# Editing a minibinder against a VOC domain-containing protein

The target is a VOC domain-containing protein.

Target sequence: MKIVVTSILVDDQAKAHAFYHHVLGFEPRHDIPMGKYRWLTLTSPNDPNGVELLLEPDAHPAAKTYKAALKQDGIPATSFGVRDIQAEYERLCKAGVHFTQPPTAMGPVTVAVFDDTCGNLIQIAQRH

Starting binder sequence: GMLDDLRDLMRQMIDSGAFPPAYREELEKILDSDDPDEEELEELLEPLIKILRTFADVDDDDQ

In silico complex, binder last:
């Protein structure tokens, strides 16, 4: 059994694509028109055949409620692994990304949290 | 007819349960249209197959 697709709920797919591709550095995989939406996926740069991240429209009412509740509670929607969290933090800050939590040591890991501009908080994490 | 057969096939693909809510809702609107464009429906078939393949996609082992 293999994880092949996972998703993050976004309010605007074009805005999300620009952020996740150009700011975060994920690579485009699929972009398939599906009515007014796109089947829009990305992969990690070093893993072009790896897990696809789907930028899923948050059109379902339950999705909007869930995203709003998580963000209000300060709970990240997901976590991405990074090799150098301090370098990523500095790079993303220079790109204008708003961090709600700077790099903070939490036992065996260091974490940071930022606003993806798509309705989510996102955690990044580096193992020590 | 042929148009009805195509709509039935595409509805079976959507009913596979693999599509997230927003995509399912959008595709159902297209399929349930009162005046469906046959060319538009035919152009959606290959994209739907490609997406369904993604759900079952595992690395091809060199056999």
């Amino acid at each position: 059994m293999k994880i092949v697709v996972t998703s993050i709920l976004v309010d605007d797919q074009a805005k999300a694509h620009a952020f996740y591709h150009h700011v975060l550095g994920f690579e485009p995989r699929h972009d398939i028109p599906m009515g007014k939406y796109r089947w829009l996926t990305l992969t990690s740069p070093n893993d072009p055949n790896g897990v696809e991240l789907l930028l899923e429209p948050d059109a379902h009412p339950a999705a909007k409620t869930y995203k709003a509740a998580l963000k209000q509670d300060g709970i990240p929607a997901t976590s991405f692994g990074v090799r150098d969290i301090q370098a990523e933090y500095e790079r993303l800050c220079k790109a204008g990304v708003h961090f709600t939590q700077p790099p903070t040591a939490m036992g065996p890991v260091t974490v940071a949290v930022f606003d993806d501009t798509c309705g989510n908080l996102i955690q990044i994490a580096q193992r020590h | 007819g042929m148009l009805d057969d195509l709509r039935d096939l595409m509805r079976q693909m959507i009913d596979s349960g693999a599509f997230p809510p927003a995509y399912r809702e959008e595709l159902e609107k297209i399929l349930d249209s009162d005046d469906p464009d046959e060319e538009e429906l035919e152009e959606l078939l290959e994209p739907l197959i490609k997406i369904l393949r993604t759900f079952a996609d595992v690395d091809d082992d060199d056999q």

All structures and binding effects described here are inferred by computation, not measured.

1. The first candidate carries T54I, in helix 3 of the binder, where threonine only grazes target V4, V5, H30 and E52. Predicted binding is improved, and the candidate becomes the working design. The isoleucine rests against target H30, while binder L48 gains contact with target M34 and binder V58 leaves target K2. A larger, nonpolar side chain probably covers the histidine ring better than threonine can.

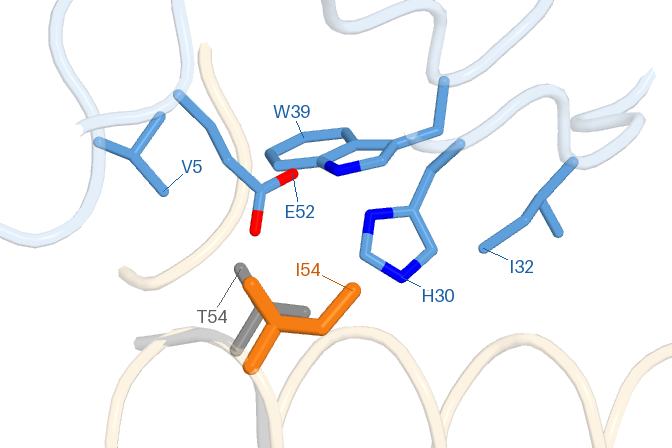
The T54I edit, with the old side chain in gray, the new one in orange and target V5, H30, I32, W39 and E52 in blue. Each close-up shows one of several predicted models, with close polar atoms joined by dashes; the text goes by what most predictions agree on, which may be fewer bonds.

2. E26P/K50Y/D62W edits helix 2, helix 3 and the C-terminal loop. Binder E26 lies along target G35, K36 and Y37 and hydrogen-bonds to the K36 backbone; K50 meets target I32, and D62 brushes target K2. Predicted binding is greatly reduced, and the edits are dropped. No reliable bound arrangement emerges. Proline could distort helix 2 and cannot reproduce glutamate's hydrogen bonding, but its share of the loss is unknown.

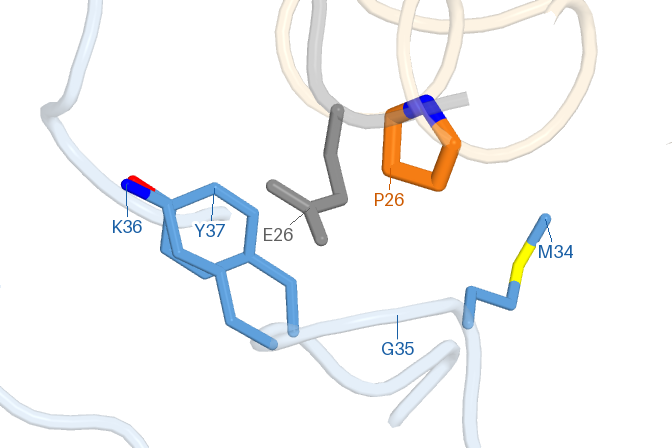
The E26P edit beside target M34, G35, K36 and Y37.

3. In L27A/L44I/D57E, the helix 2 residue L27 starts out against target M34. Binder L44, in helix 3, has no lasting target contact, and the loop residue D57 just reaches target V4. The result is sharply reduced predicted binding, and the binder cannot be placed with confidence. Loss of nonpolar cover over the target methionine is a plausible cause, although either of the other edits may contribute.

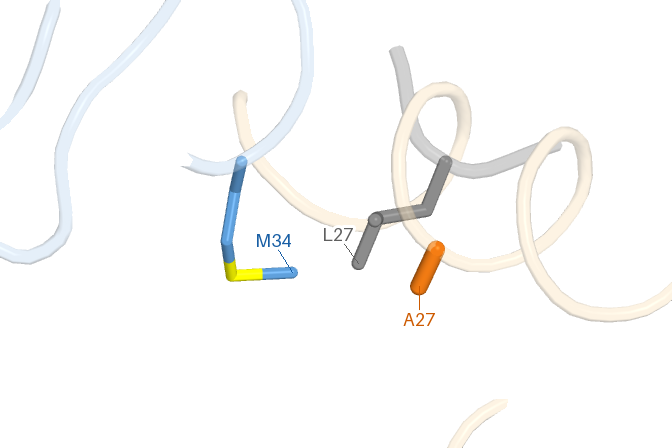
The L27A edit beside target M34.

4. P21L replaces a proline at the start of helix 2 that leans on target H60. This candidate has reduced predicted binding. Leucine still meets the histidine, but binder L48 loses its contact with target M34. Proline often suits the first turn of a helix, so its constrained backbone may help position the binding surface in a way that leucine cannot.

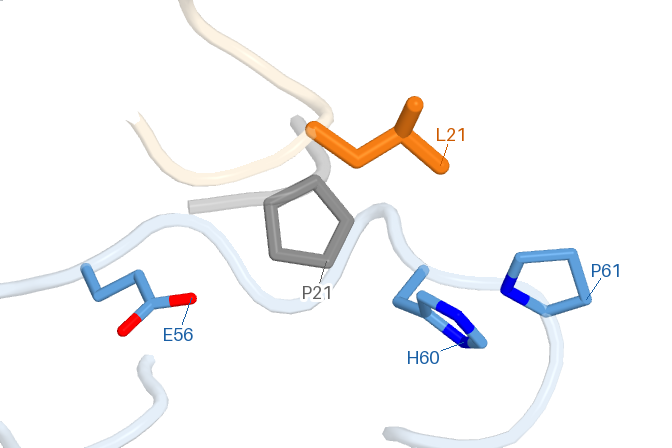
The P21L edit with target E56, H60 and P61.

5. I51V shortens a helix 3 side chain that sits against the hydrophobic target residues I32, M34 and W39. Predicted binding is improved, and the edit joins T54I in the working design. Valine keeps the same partners, so the contacts alone do not explain the gain. It may fit this patch with less crowding while retaining isoleucine's branching close to the backbone.

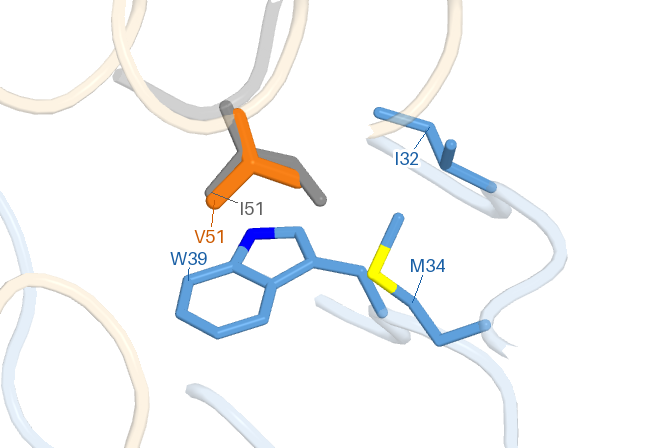
The I51V edit with target I32, M34 and W39.

6. P20A alters the loop just before helix 2, where the proline ring contacts target W39 and E56. With alanine there, predicted binding is reduced, so proline stays. The new residue reaches target E56 but no longer W39. Proline rings pair well with aromatic faces, and losing that pairing, perhaps along with some loop rigidity, is the likely cost.

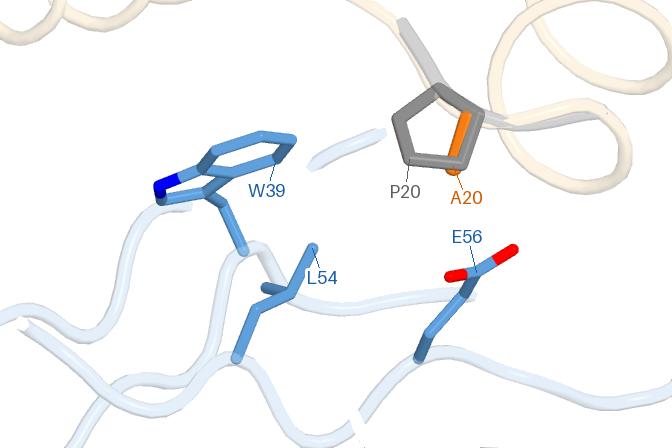
The P20A edit with target W39, L54 and E56.

7. L44A trims a helix 3 leucine that has only glancing contact with target G35. Predicted binding is greatly reduced. Alanine makes no persistent contact with the target, and binder P47 comes away from target I32. So large an effect from so marginal a contact suggests that the leucine supports the binder's own fold, holding helix 3 where its neighbors can reach the target.

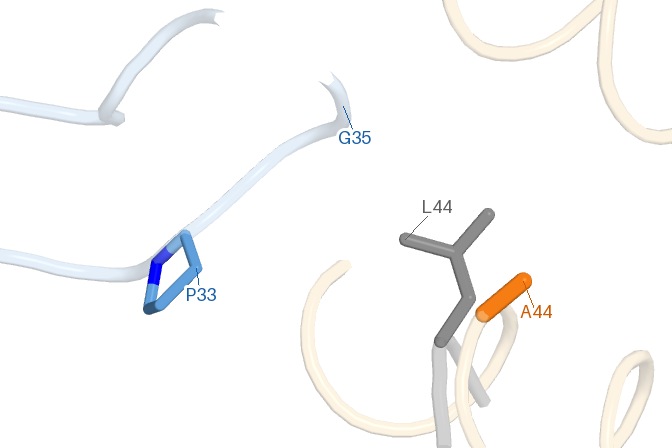
The L44A edit with target P33 and G35.

8. V58E puts a negative charge in the C-terminal loop, at a valine with no stable target partner in the working design. Predicted binding is essentially unchanged, and the edit is not kept. Glutamate only skims target K2. Opposite charges on a mobile, water-exposed segment often gain little by approaching each other, which may be the case here.

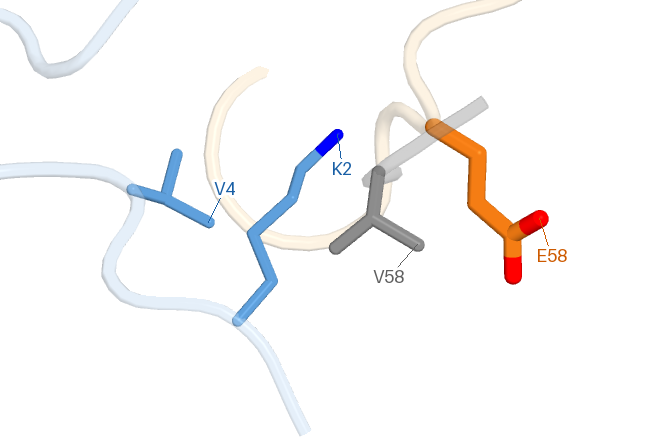
The V58E edit with target K2 and V4.

9. V58L gives the same unengaged loop position a larger nonpolar side chain. This leaves predicted binding about the same, and the working design retains valine. Leucine does settle against target K2. Together with the glutamate result, this suggests that the position tolerates different chemistries and that contact with this lysine is worth little.

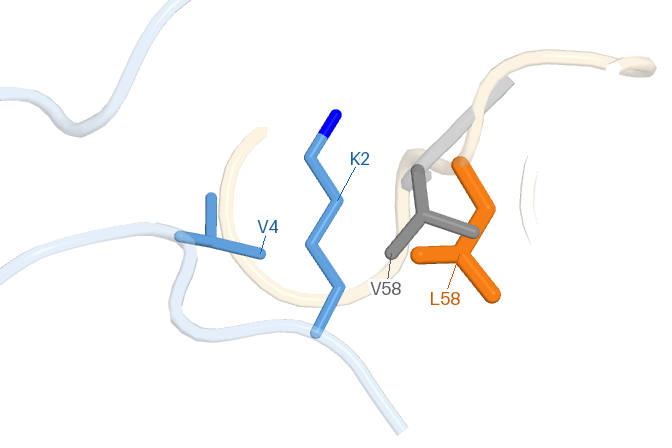
The V58L edit with target K2 and V4.

10. A22W introduces an indole ring in helix 2, where the alanine methyl group meets target Y37 and P57. Predicted binding is severely reduced, and the candidate yields no dependable model of the complex. The likeliest reading is steric: the helix approaches the target closely here, leaving room for alanine but too little for tryptophan.

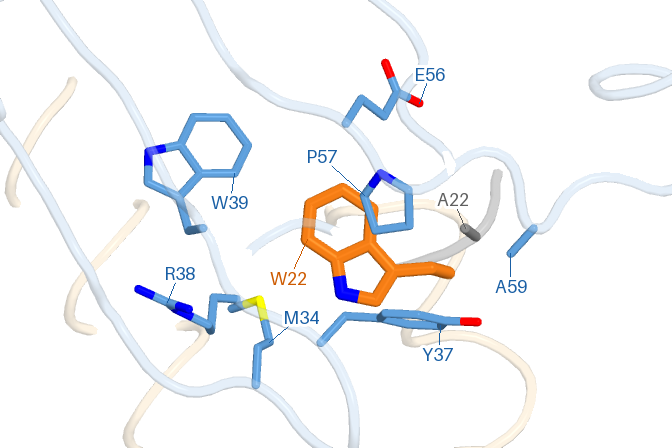
The A22W edit with target residues including Y37, W39, E56 and P57.

11. F19A/Y23E/E26D changes helix 2 and the loop before it. Binder F19 contacts target M34. Y23 lies among target M34, Y37, R38, W39, L54 and P57, hydrogen-bonding to Q13 and the R38 backbone, while binder E26 runs along target G35 to Y37 and bonds to the K36 backbone. Together the edits greatly reduce predicted binding. No trustworthy placement remains. Removing aromatic surface and shortening the glutamate could each do harm, and this candidate cannot separate them.

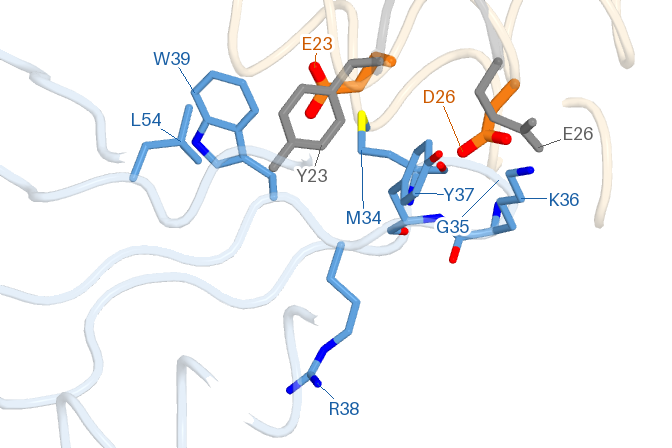
The Y23E and E26D edits, laid onto the earlier design's pose, with target M34, G35, K36, Y37, R38, W39 and L54.

12. V51M places a longer, unbranched side chain in helix 3, where valine contacts target I32, M34 and W39. Predicted binding is strongly reduced, and valine stays. Methionine keeps target M34 and W39 but misses I32, and binder F55 loses a contact with target V5. With valine ahead of isoleucine and methionine far behind valine, the site appears to prefer a compact, branched shape over added hydrophobic length.

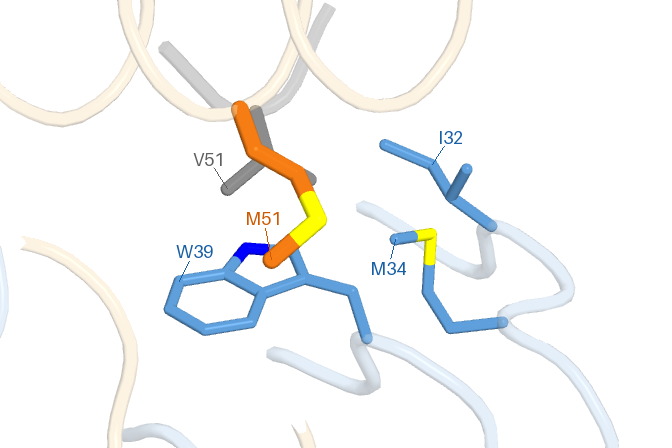
The V51M edit with target I32, M34 and W39.

13. Y23T edits the helix 2 tyrosine alone. This residue nestles among target M34, Y37, R38, W39, L54 and P57, with hydrogen bonds to Q13 and the R38 backbone. A large reduction in predicted binding follows, and the binder's position on the target becomes uncertain. Threonine also has a hydroxyl group, but it is probably too short to fill the pocket or reach the same polar partners.

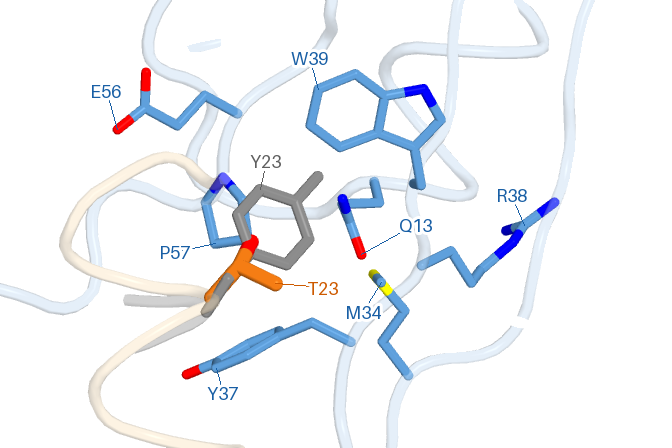
The Y23T edit with target Q13, M34, Y37, R38, W39, E56 and P57.

14. L48A cuts back a helix 3 leucine that now touches target M34 only lightly. Predicted binding is reduced, and the edit is set aside. Alanine makes similarly faint contact with that methionine, so the interface offers no clear explanation. The leucine's bulk may instead brace the binder's helices behind the binding surface.

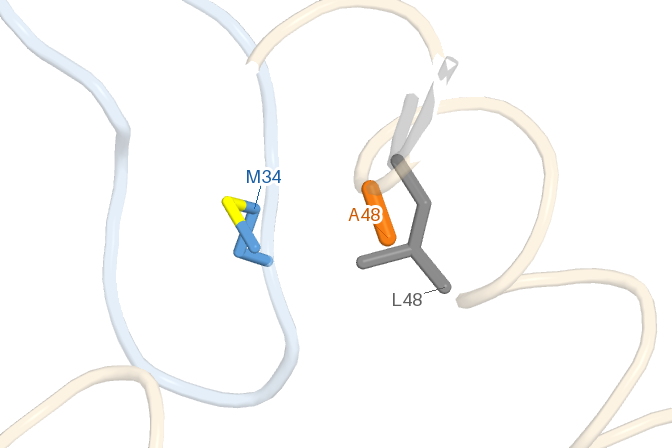
The L48A edit beside target M34.

15. D61L exchanges a charge for a nonpolar group near the binder's C terminus, where aspartate brushes target R29 and N49. Predicted binding is effectively unchanged, and the working design stays as it is. Leucine lies against target K2. As at binder position 58, a new contact with this lysine seems to add little, perhaps because the tail is flexible.

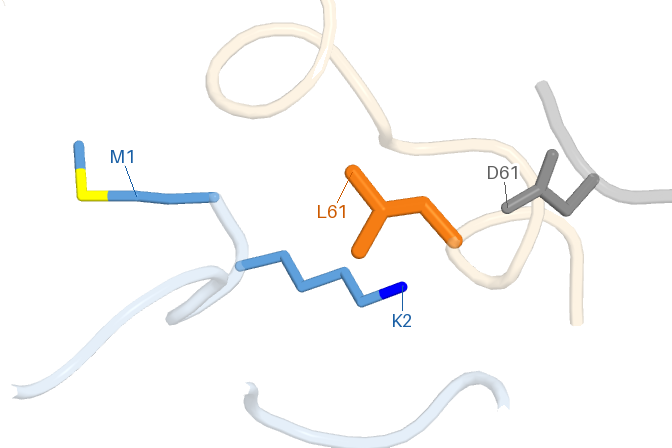
The D61L edit, with the old binder laid onto the new pose, beside target M1 and K2.

16. P47N replaces a proline within helix 3 that rests on target I32. The edit improves predicted binding and is carried forward with I51V and T54I. Asparagine preserves that contact and adds a hydrogen bond to the backbone of target P33; elsewhere, binder D62 meets target K2 and forms a salt bridge. The hydrogen bond probably helps, and removing a proline may also let the helix form more regularly.

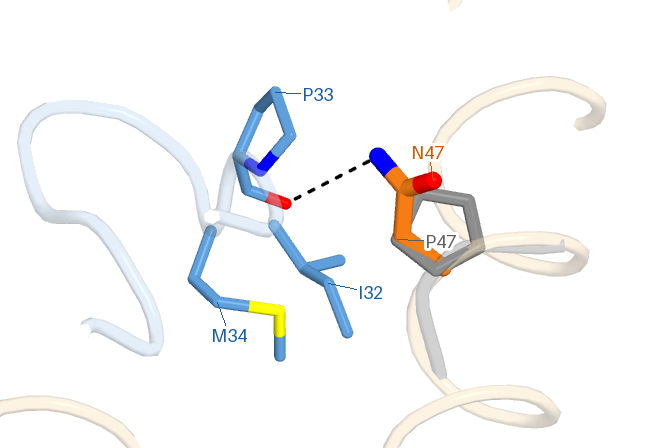
The P47N edit with target I32, P33 and M34.

17. E43D/L45A/D57G shortens E43 and L45 of helix 3, neither of which steadily engages the target, and the loop residue D57, which grazes target K2 and V4. Predicted binding is roughly unchanged, and none of the edits is kept. The helix positions stay unengaged, and glycine just reaches target V4. Binder V51 loses target I32, and D62 loses target K2, salt bridge included. These losses may be minor, or the edits may offset one another.

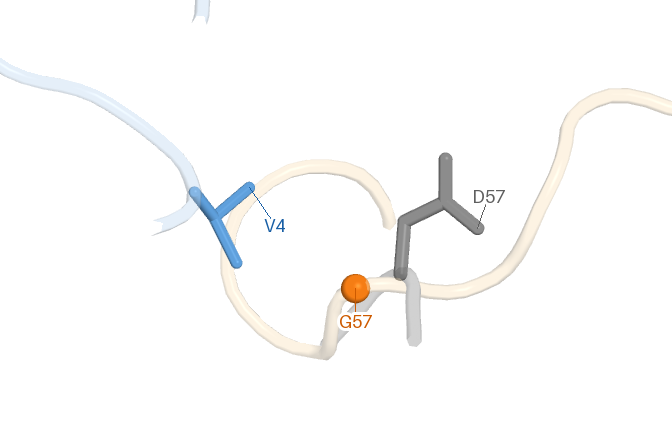
The D57G edit beside target V4.

18. L48M/F55V/V58L edits helix 3 and the loop after it. In the working design, L48 lightly touches target M34, F55 lies against target W39, and V58 now contacts target K2. Predicted binding is improved, and all three edits are kept. Binder M48 still only brushes target M34, V55 retains target W39, and L58 has no lasting partner. Binder A22 loses target Y37, and D62 loses its contact and salt bridge with target K2. The contacts do not account for the gain. V58L made little difference in an earlier background, so a better fit at position 48 or 55 is plausible, but neither edit is tested alone.

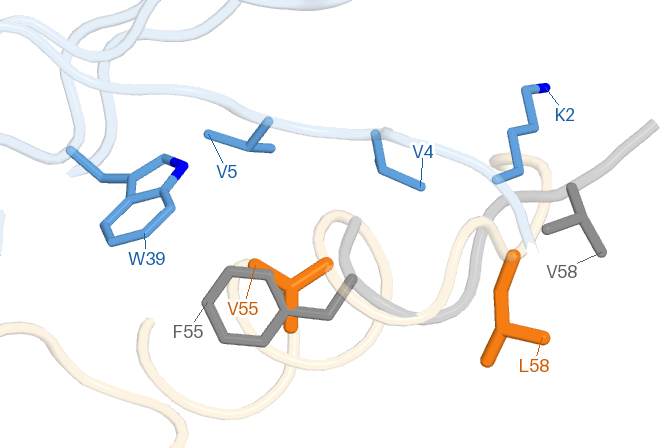
The F55V and V58L edits with target K2, V4, V5 and W39.

The best design is candidate 18, which carries P47N/L48M/I51V/T54I/F55V/V58L. Its predicted binding is greatly improved over the starting design, and its interface is modelled with confidence.

Final binder sequence: GMLDDLRDLMRQMIDSGAFPPAYREELEKILDSDDPDEEELEELLENMIKVLRIVADLDDDDQ

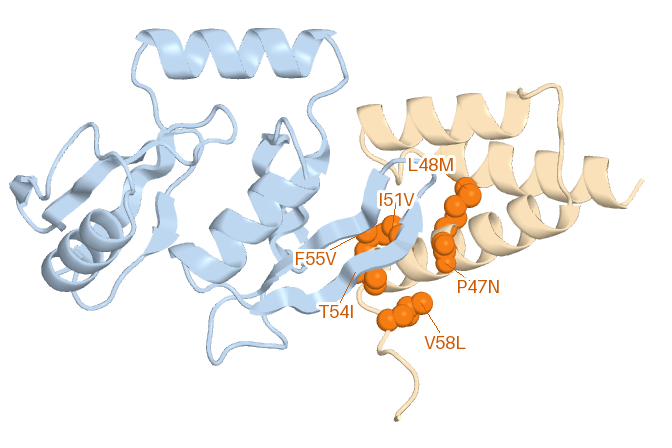
The whole final complex, with the target in pale blue, the binder in pale orange and the side chains that differ from the start as orange spheres.

The predictions favor a binder that covers the target stretch from H30 to W39 with two helices. On helix 2, they favor tyrosine at position 23, which combines aromatic packing with hydrogen bonds to target Q13 and the R38 backbone. Beside it belong a small residue at 22 and prolines at 20 and 21, the prolines meeting target W39 and H60. Binder F19 and L27 cover target M34, and E26 bonds to the backbone of target K36; these look worth preserving, though they are edited only in combinations.

On helix 3, the predictions favor asparagine at 47 for the backbone of target P33, compact valine at 51 for target I32, M34 and W39, and isoleucine at 54 for target H30. Valine serves at 55, at least alongside the other final edits. Binder positions 44 and 48 appear to need substantial nonpolar side chains even though they hardly reach the target.

The changes to avoid, on these predictions, are bulk at binder position 22, loss of the tyrosine at 23, replacement of the prolines at 20 and 21, a long side chain at 51, and alanine at 44 or 48. Added contacts between the binder's tail and target K2 bring little predicted benefit on their own.